# Designing a minibinder against an HU family DNA-binding protein

The target is an HU family DNA-binding protein from Eubacteriales.

Target sequence: MVKNDVLRNVAGKLEGYSQKDVEAVLSAYAEVVIETLTNDKTEKVPLIGIGNFTAKHVDEKSGIVQLGENKGSTWHKDAEDQLAFKISKSVKTLA

Starting binder: SSELEQIVSELRRELRELGVSPETVESQASQVREIAEGNPNLLVPALFVATIFVLWARRKKREKEKKEKEKKQ

Predicted starting complex, target first:
Amino acid sequence: MVKNDVLRNVAGKLEGYSQKDVEAVLSAYAEVVIETLTNDKTEKVPLIGIGNFTAKHVDEKSGIVQLGENKGSTWHKDAEDQLAFKISKSVKTLA
Amino acid sequence: SSELEQIVSELRRELRELGVSPETVESQASQVREIAEGNPNLLVPALFVATIFVLWARRKKREKEKKEKEKKQ
């Protein structure tokens, strides 16, 4: 939807890069973010000029469904590290 | 900003389909919205961040499914 418009505009700013090339670069960057933060939860992976990807720890939770068609069943959410993004201070100040 | 709300709505939908908790869905949606709120020049970065959140969630879902299959063997 909006993705194709974005890919087209980025490719238009670059010489010698097609929309497919831009999509490949985005996919490779995403792999770097995911691998980096999976291997070292203390790192920050910058999106240059915008902010940083980080890992955020979310504690394990569980409980019993109180309302609805699933009332009385259990739910469980494992402790995990979630991906987060923190916009840089310079971007927030300018905005 | 209707473009931003479309990005955020699509992100929520994709994360929910991947089994991401409502708390995490709203947290990540808020982070993406914050990037481009009031600044349409940052819609491309916002979409990029939303895409990476979805790819992370897909990886976590695949890891859970793999572990569940291993327990049954």

All structures and effects on binding described here are computed, and none has been tested by experiment.

## The hydrophobic core and its rim

The first mutant combines L47Q, F48M and I52F in the binder's third helix. In the starting design, which is the initial template, Leu47 touches target Val2, Lys3 and Val6; Phe48 lies against target Leu26, Tyr29 and Leu47; and Ile52 meets target Tyr29, Ala30, Val33 and Phe53. The mutant ranks worse and is set aside. Gln47 keeps only Val6, Met48 makes glancing contacts, and Phe52 loses Val33. Thinner hydrophobic packing is a likely cause, though the three effects cannot be separated.

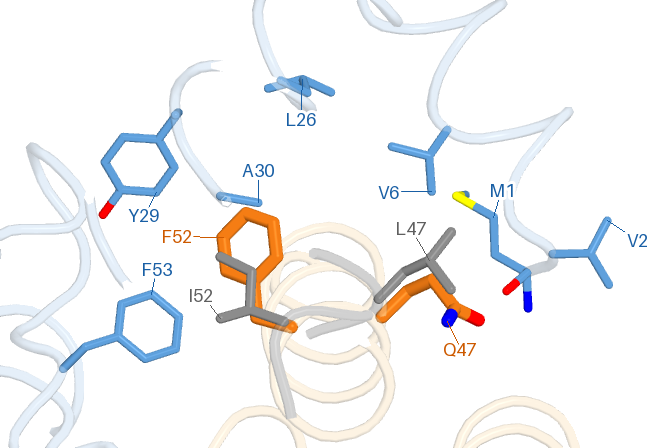
I52F and L47Q, with old side chains in gray, new ones in orange, and target residues including Val6, Tyr29 and Phe53 in blue. Here and below, any dashes link polar atoms that lie close in one sampled model; some don't hold up in repeat predictions, and the text doesn't count them.

E23S, Q31L and W56L come next. Binder Glu23 forms a salt bridge with target Lys61, Gln31 rests on target Ala84 and hydrogen-bonds to the Phe85 backbone, and Trp56 spans target Ile34, Leu37 and Asp81 through Leu83. The predicted loss is large, and the template stands. The mutant cannot be placed reliably on the target. Removing both a broad aromatic ring and a backbone hydrogen bond may cost it its anchors.

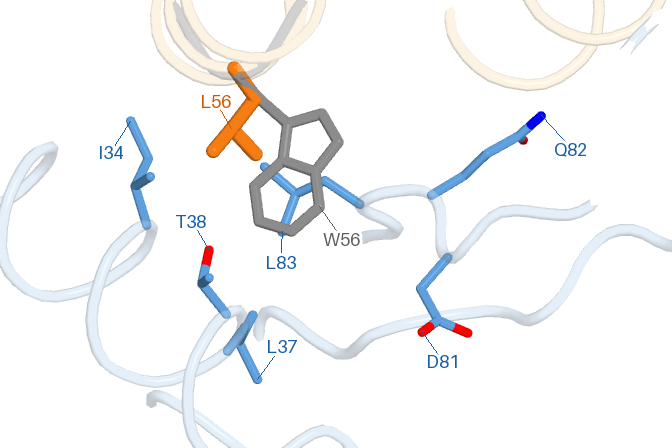
W56L laid onto the template's pose, near target Ile34, Leu37 and Leu83.

F48Y adds a hydroxyl to the binder ring that sits among target Leu26, Tyr29 and Leu47. The mutation is computed to be favorable and enters the template. Tyr48 keeps those neighbors and donates a hydrogen bond to the Leu26 backbone. It probably helps by adding a polar attachment while preserving the aromatic fit.

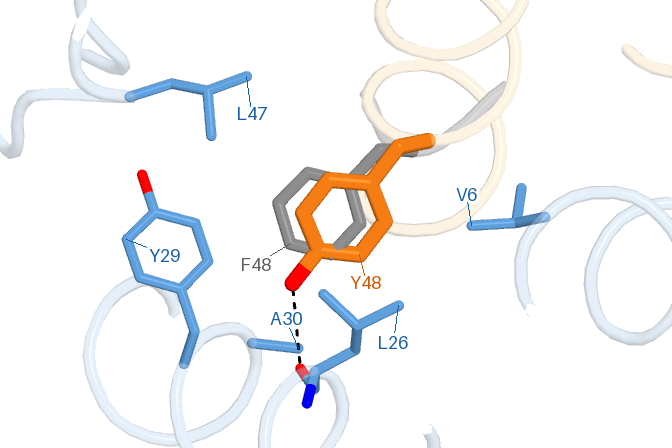
F48Y among target Leu26, Tyr29 and Leu47.

L47I, R59N and K60Q all fall in the third helix. In the current template, Leu47 contacts target Val6, Arg59 leans on target Ile34, and Lys60 grazes target Thr38. This mutant is superior by the score, so all three mutations carry forward. Ile47 reaches target Val2 as well as Val6, Asn59 retains Ile34, and Gln60 brushes target Thr38 and Asp81. Binder Trp56 also gains a hydrogen bond to the Asp81 backbone. A better fit at either end of the contact surface could be responsible.

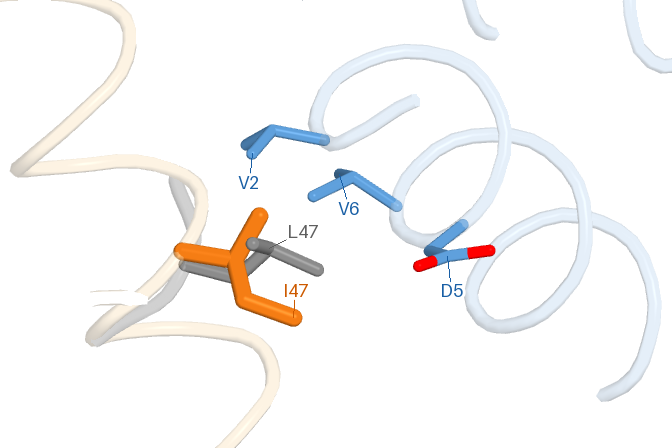
L47I beside target Val2, Asp5 and Val6.

## The target's strands and N-terminus

Q28S shortens a side chain in the binder's second helix that hydrogen-bonds to the backbone of target Leu83. The ranking is essentially unchanged, and the template keeps Gln28. Ser28 has no lasting target contact, suggesting that this hydrogen bond contributes little on balance.

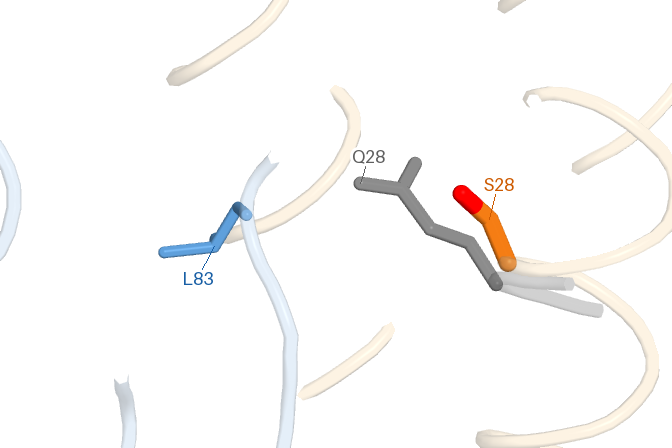
Q28S next to target Leu83.

Another mutant brings together Q28L, E34P and L42Q. Binder Gln28 bonds to target Leu83, Glu34 packs and forms a salt bridge with target Lys92, and the loop residue Leu42 skims target Ile50 and Val91. The set is predicted to destabilize the complex strongly and is dropped. Both polar links disappear, and the new residues make only faint contacts. Proline is a plausible culprit because it lacks the backbone NH used in helical hydrogen bonding, but it is not tested alone.

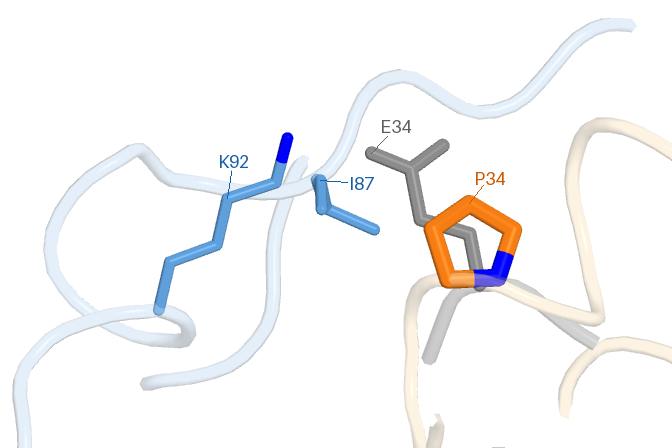
E34P with target Ile87 and Lys92.

T51L enlarges a third-helix residue that only just reaches target Val2. The result is a predicted loss, so Thr51 stays. Leu51 settles against target Lys3, while binder Glu34 loses target Lys92 and binder Trp56 loses its bond to target Asp81. The added bulk may shift the binder enough to disturb distant contacts.

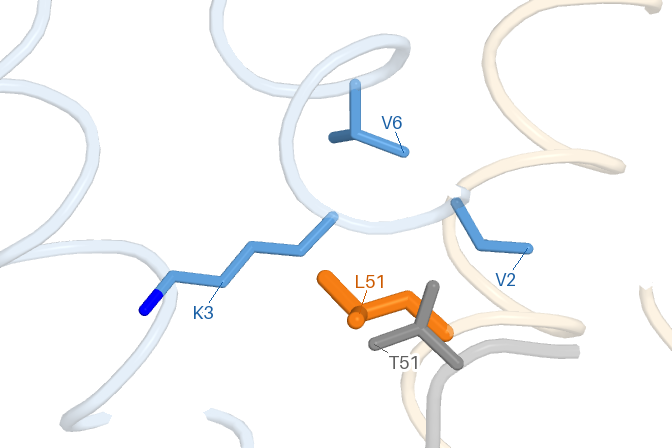
T51L near target Val2, Lys3 and Val6.

In the second helix, T24N replaces a threonine that hydrogen-bonds to target Glu80 and Gln82 and packs against the latter. The mutant ranks level with the template and is not adopted. Asn24 keeps the packing without either bond. Water may compensate for the lost polar partners.

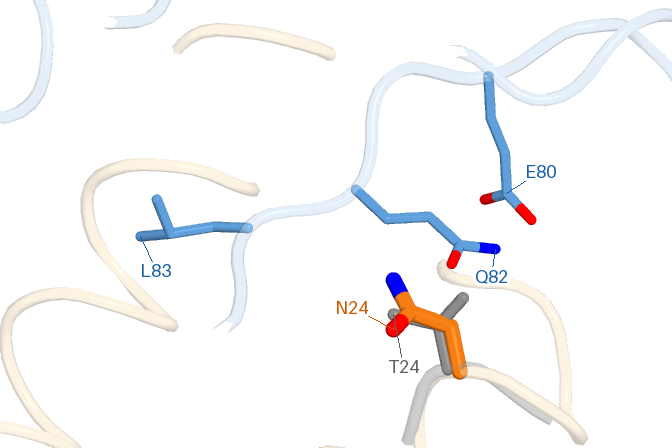
T24N facing target Glu80, Gln82 and Leu83.

E23H, I35V and I52L involve both contacting helices. Binder Glu23 now pairs with target Lys77, Ile35 rests on target Phe85, and Ile52 fits against target Tyr29, Ala30 and Phe53. The combination ranks far worse and is discarded. No dependable bound arrangement emerges, so contacts cannot explain the result. Side-chain size and branching at positions 35 and 52 may matter even when hydrophobic character is retained.

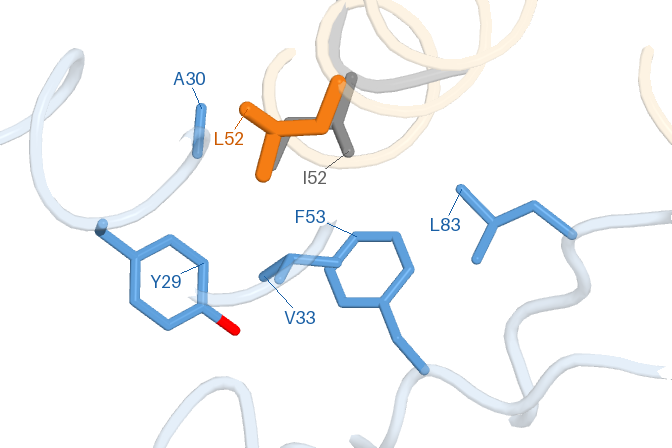
I52L superimposed on the template's pose, with target Tyr29, Ala30, Val33 and Phe53.

E34L is paired with I47Y. Binder Glu34 holds the salt bridge to target Lys92, and Ile47 touches target Val2 and Val6. The pair is predicted to stabilize the complex, and both mutations join the template. Leu34 merely brushes target Ile87, whereas Tyr47 covers target Met1, Lys3 and Val6 and hydrogen-bonds to the Lys3 backbone. These contacts make tyrosine the likelier source of the gain, although leucine's preference for helices could also contribute.

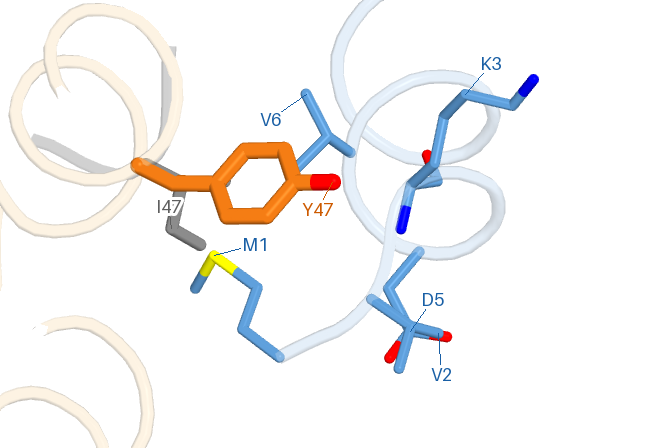
I47Y against target Met1, Lys3 and Val6.

E23R reverses the charge of the binder residue paired with target Lys77. Its computed effect is neutral, and Glu23 remains. Arg23 finds no steady partner, and binder Ser21 and Thr24 lose their hydrogen bonds to target Glu80. This polar edge appears to supply little of the predicted affinity.

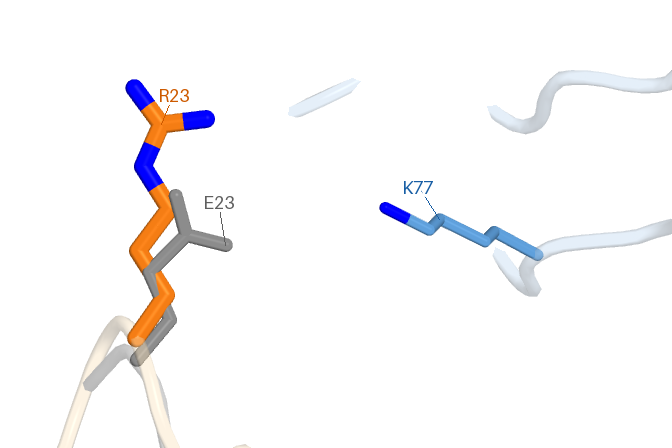
E23R beside target Lys77.

F53L removes a binder ring that lies along target Leu83, Ala84 and Phe85. By the score, mutant and template are about equal, and the template keeps its phenylalanine. Leu53 contacts only Leu83, so a smaller hydrophobic residue seems sufficient if it still packs there.

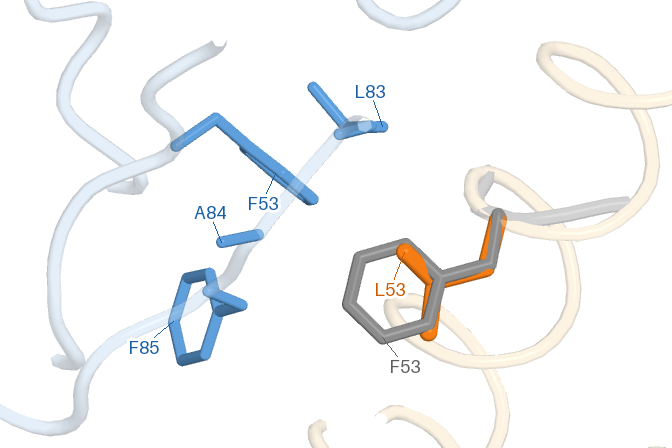
Binder F53L with target Phe53, Leu83, Ala84 and Phe85.

Q31L, L42I and K64R are introduced together. Binder Gln31 contacts target Ala84 and bonds to the Phe85 backbone, Leu42 lightly touches target Ile50, Ile87 and Val91, and Lys64 forms a salt bridge with target Asp78. The mutant is computed to be highly unfavorable and is not kept. Its position on the target is uncertain. The other two mutations are conservative, so suspicion falls on Q31L: leucine cannot make the side-chain hydrogen bond, and it also features in an earlier large loss.

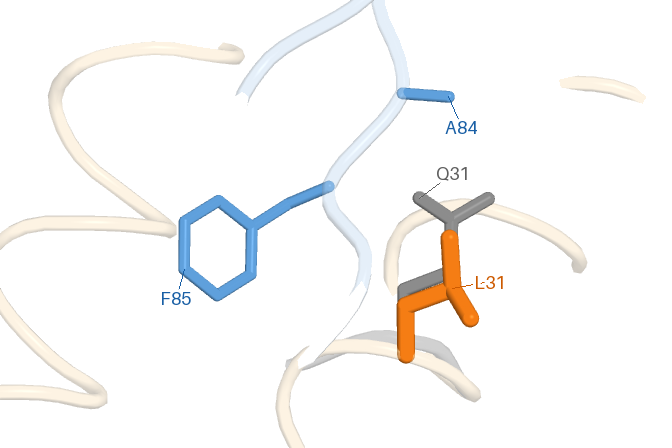
Q31L placed on the template's pose, next to target Ala84 and Phe85.

## The binder's loop and flanking helices

I7L, L42Q and L43I alter the periphery. Binder Ile7, in the first helix, has no stable target contact; Leu42 skims target Ile50, Ile87 and Val91; and Leu43 grazes target Met1. The mutant is inferior by the score, leaving the template in place. Leu7 and Ile43 make no steady contact, Gln42 brushes target Ile50 and Leu94, and binder Trp56 loses target Thr38. A polar residue may suit this hydrophobic patch poorly, but such faint contacts give no firm explanation.

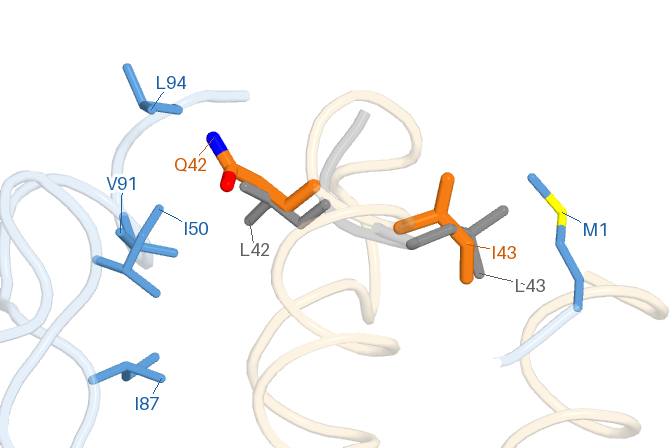
L42Q and L43I near target Met1, Ile50, Ile87, Val91 and Leu94.

V49I adds a methyl group to a third-helix residue seated on target Phe53 and Phe85. Neither a gain nor a loss is predicted, and Val49 is retained. Ile49 keeps both contacts and also reaches target Leu47. The site apparently has room for the extra carbon without rewarding it.

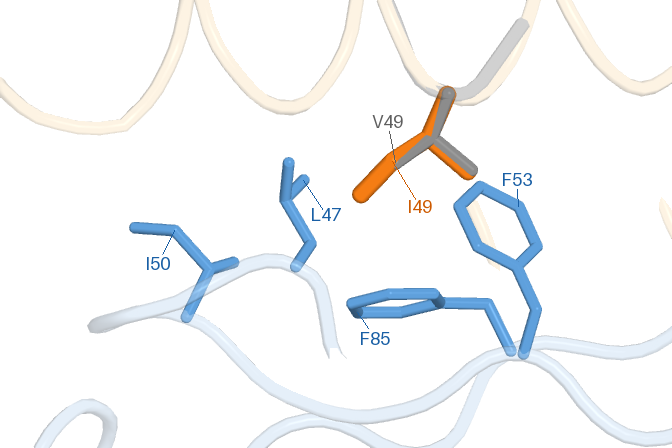
V49I among target Leu47, Ile50, Phe53 and Phe85.

Q31N, Y47F and W56I each change a binder residue that hydrogen-bonds to the target backbone, at Phe85, Lys3 and Asp81 respectively. Trp56 also covers a broad target patch that includes Ile34, Leu37, Thr38 and Leu83. A large predicted loss rules the mutant out. Modeling gives it no trustworthy placement. Phenylalanine and isoleucine cannot form those side-chain bonds, asparagine may be too short, and isoleucine offers much less surface than tryptophan; any of these could contribute.

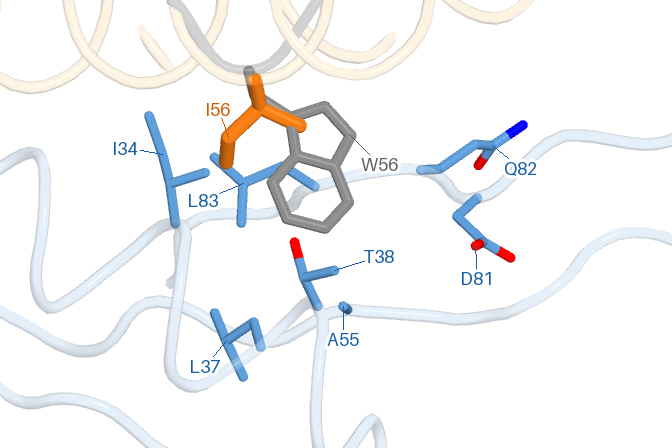
W56I overlaid on the template's pose, with target Ile34, Leu37, Thr38, Asp81 and Leu83.

Y47F, I52E and F53Y lie along the third helix. Binder Tyr47 engages target Met1, Lys3 and Val6; Ile52 meets target Tyr29, Ala30 and Phe53; and the binder's own Phe53 lines target Leu83 through Phe85. This mutant is far inferior by the score and goes no further. Its contacts cannot be assigned with confidence. Burying a glutamate's charge in the nonpolar site around position 52 is the most plausible penalty, though the two hydroxyl changes may add to it.

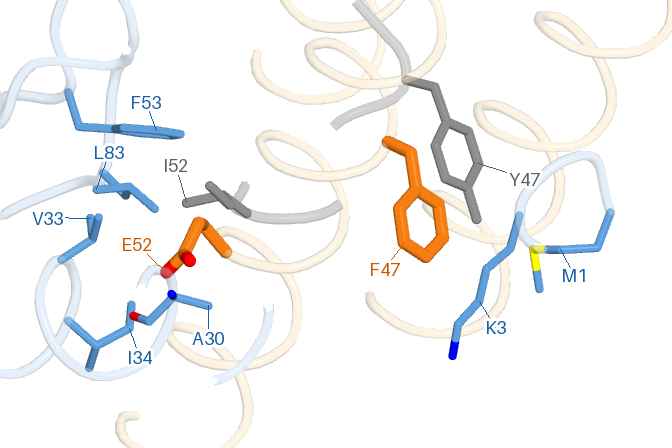
I52E and Y47F laid onto the template's pose, with target Met1, Lys3, Ala30, Val33 and Phe53.

E23Q and T24Y are combined with F53V. Binder Glu23 pairs with target Lys77, Thr24 bonds to target Glu80 and Gln82, and Phe53 covers target Leu83 through Phe85. The mutant ranks worse, and the template is unchanged. Gln23 only grazes Lys77, Tyr24 packs against Glu80 and Gln82 without hydrogen bonds, and Val53 scarcely reaches Leu83. Since earlier mutants shed polar links at positions 23 and 24 without clear cost, valine may be too small at 53, although the bulky Tyr24 could also be involved.

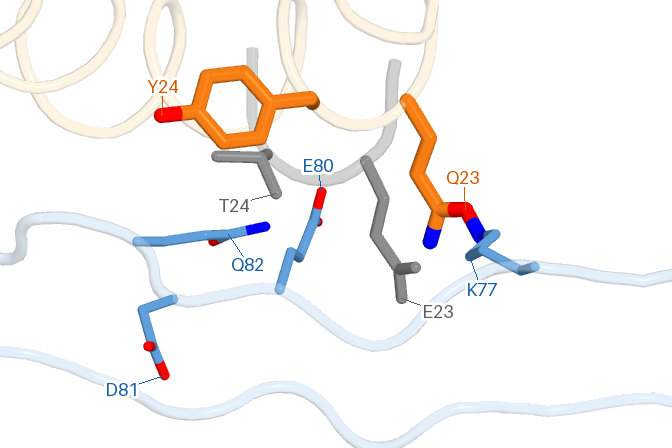
T24Y and E23Q near target Lys77, Glu80 and Gln82.

## The whole interface

The best design is the template carrying E34L, L47Y, F48Y, R59N and K60Q relative to the start. It ranks far better than the starting binder, and its interface is predicted with confidence.

Final binder: SSELEQIVSELRRELRELGVSPETVESQASQVRLIAEGNPNLLVPAYYVATIFVLWARNQKREKEKKEKEKKQ

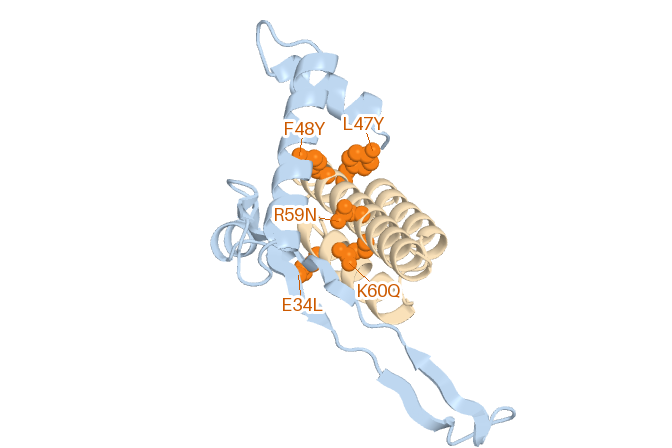
The final complex, with the target in pale blue, the binder in pale orange, and side chains that differ from the start as orange spheres.

The predictions favor a hydrophobic helical face whose aromatic residues also hydrogen-bond to the target backbone. Binder Tyr48, bonded to target Leu26, has the most direct support. Tyr47 at target Lys3 and Trp56 at target Asp81 follow the same pattern, and Gln31 adds a backbone bond at target Phe85, although these three are only changed in combination with other mutations.

Between these anchors, the models favor nonpolar binder residues: isoleucine at 35 and 52, valine or isoleucine at 49, and phenylalanine or leucine at 53. Binder positions 23, 24 and 28 each tolerate a different polar residue, and the salt bridge at 34 appears dispensable. Leucine at 51 is computed to be unfavorable on its own. The combined mutants also argue against proline at 34, glutamine at 42, charge at 52, a very small residue at 53, and replacing Gln31 or Trp56.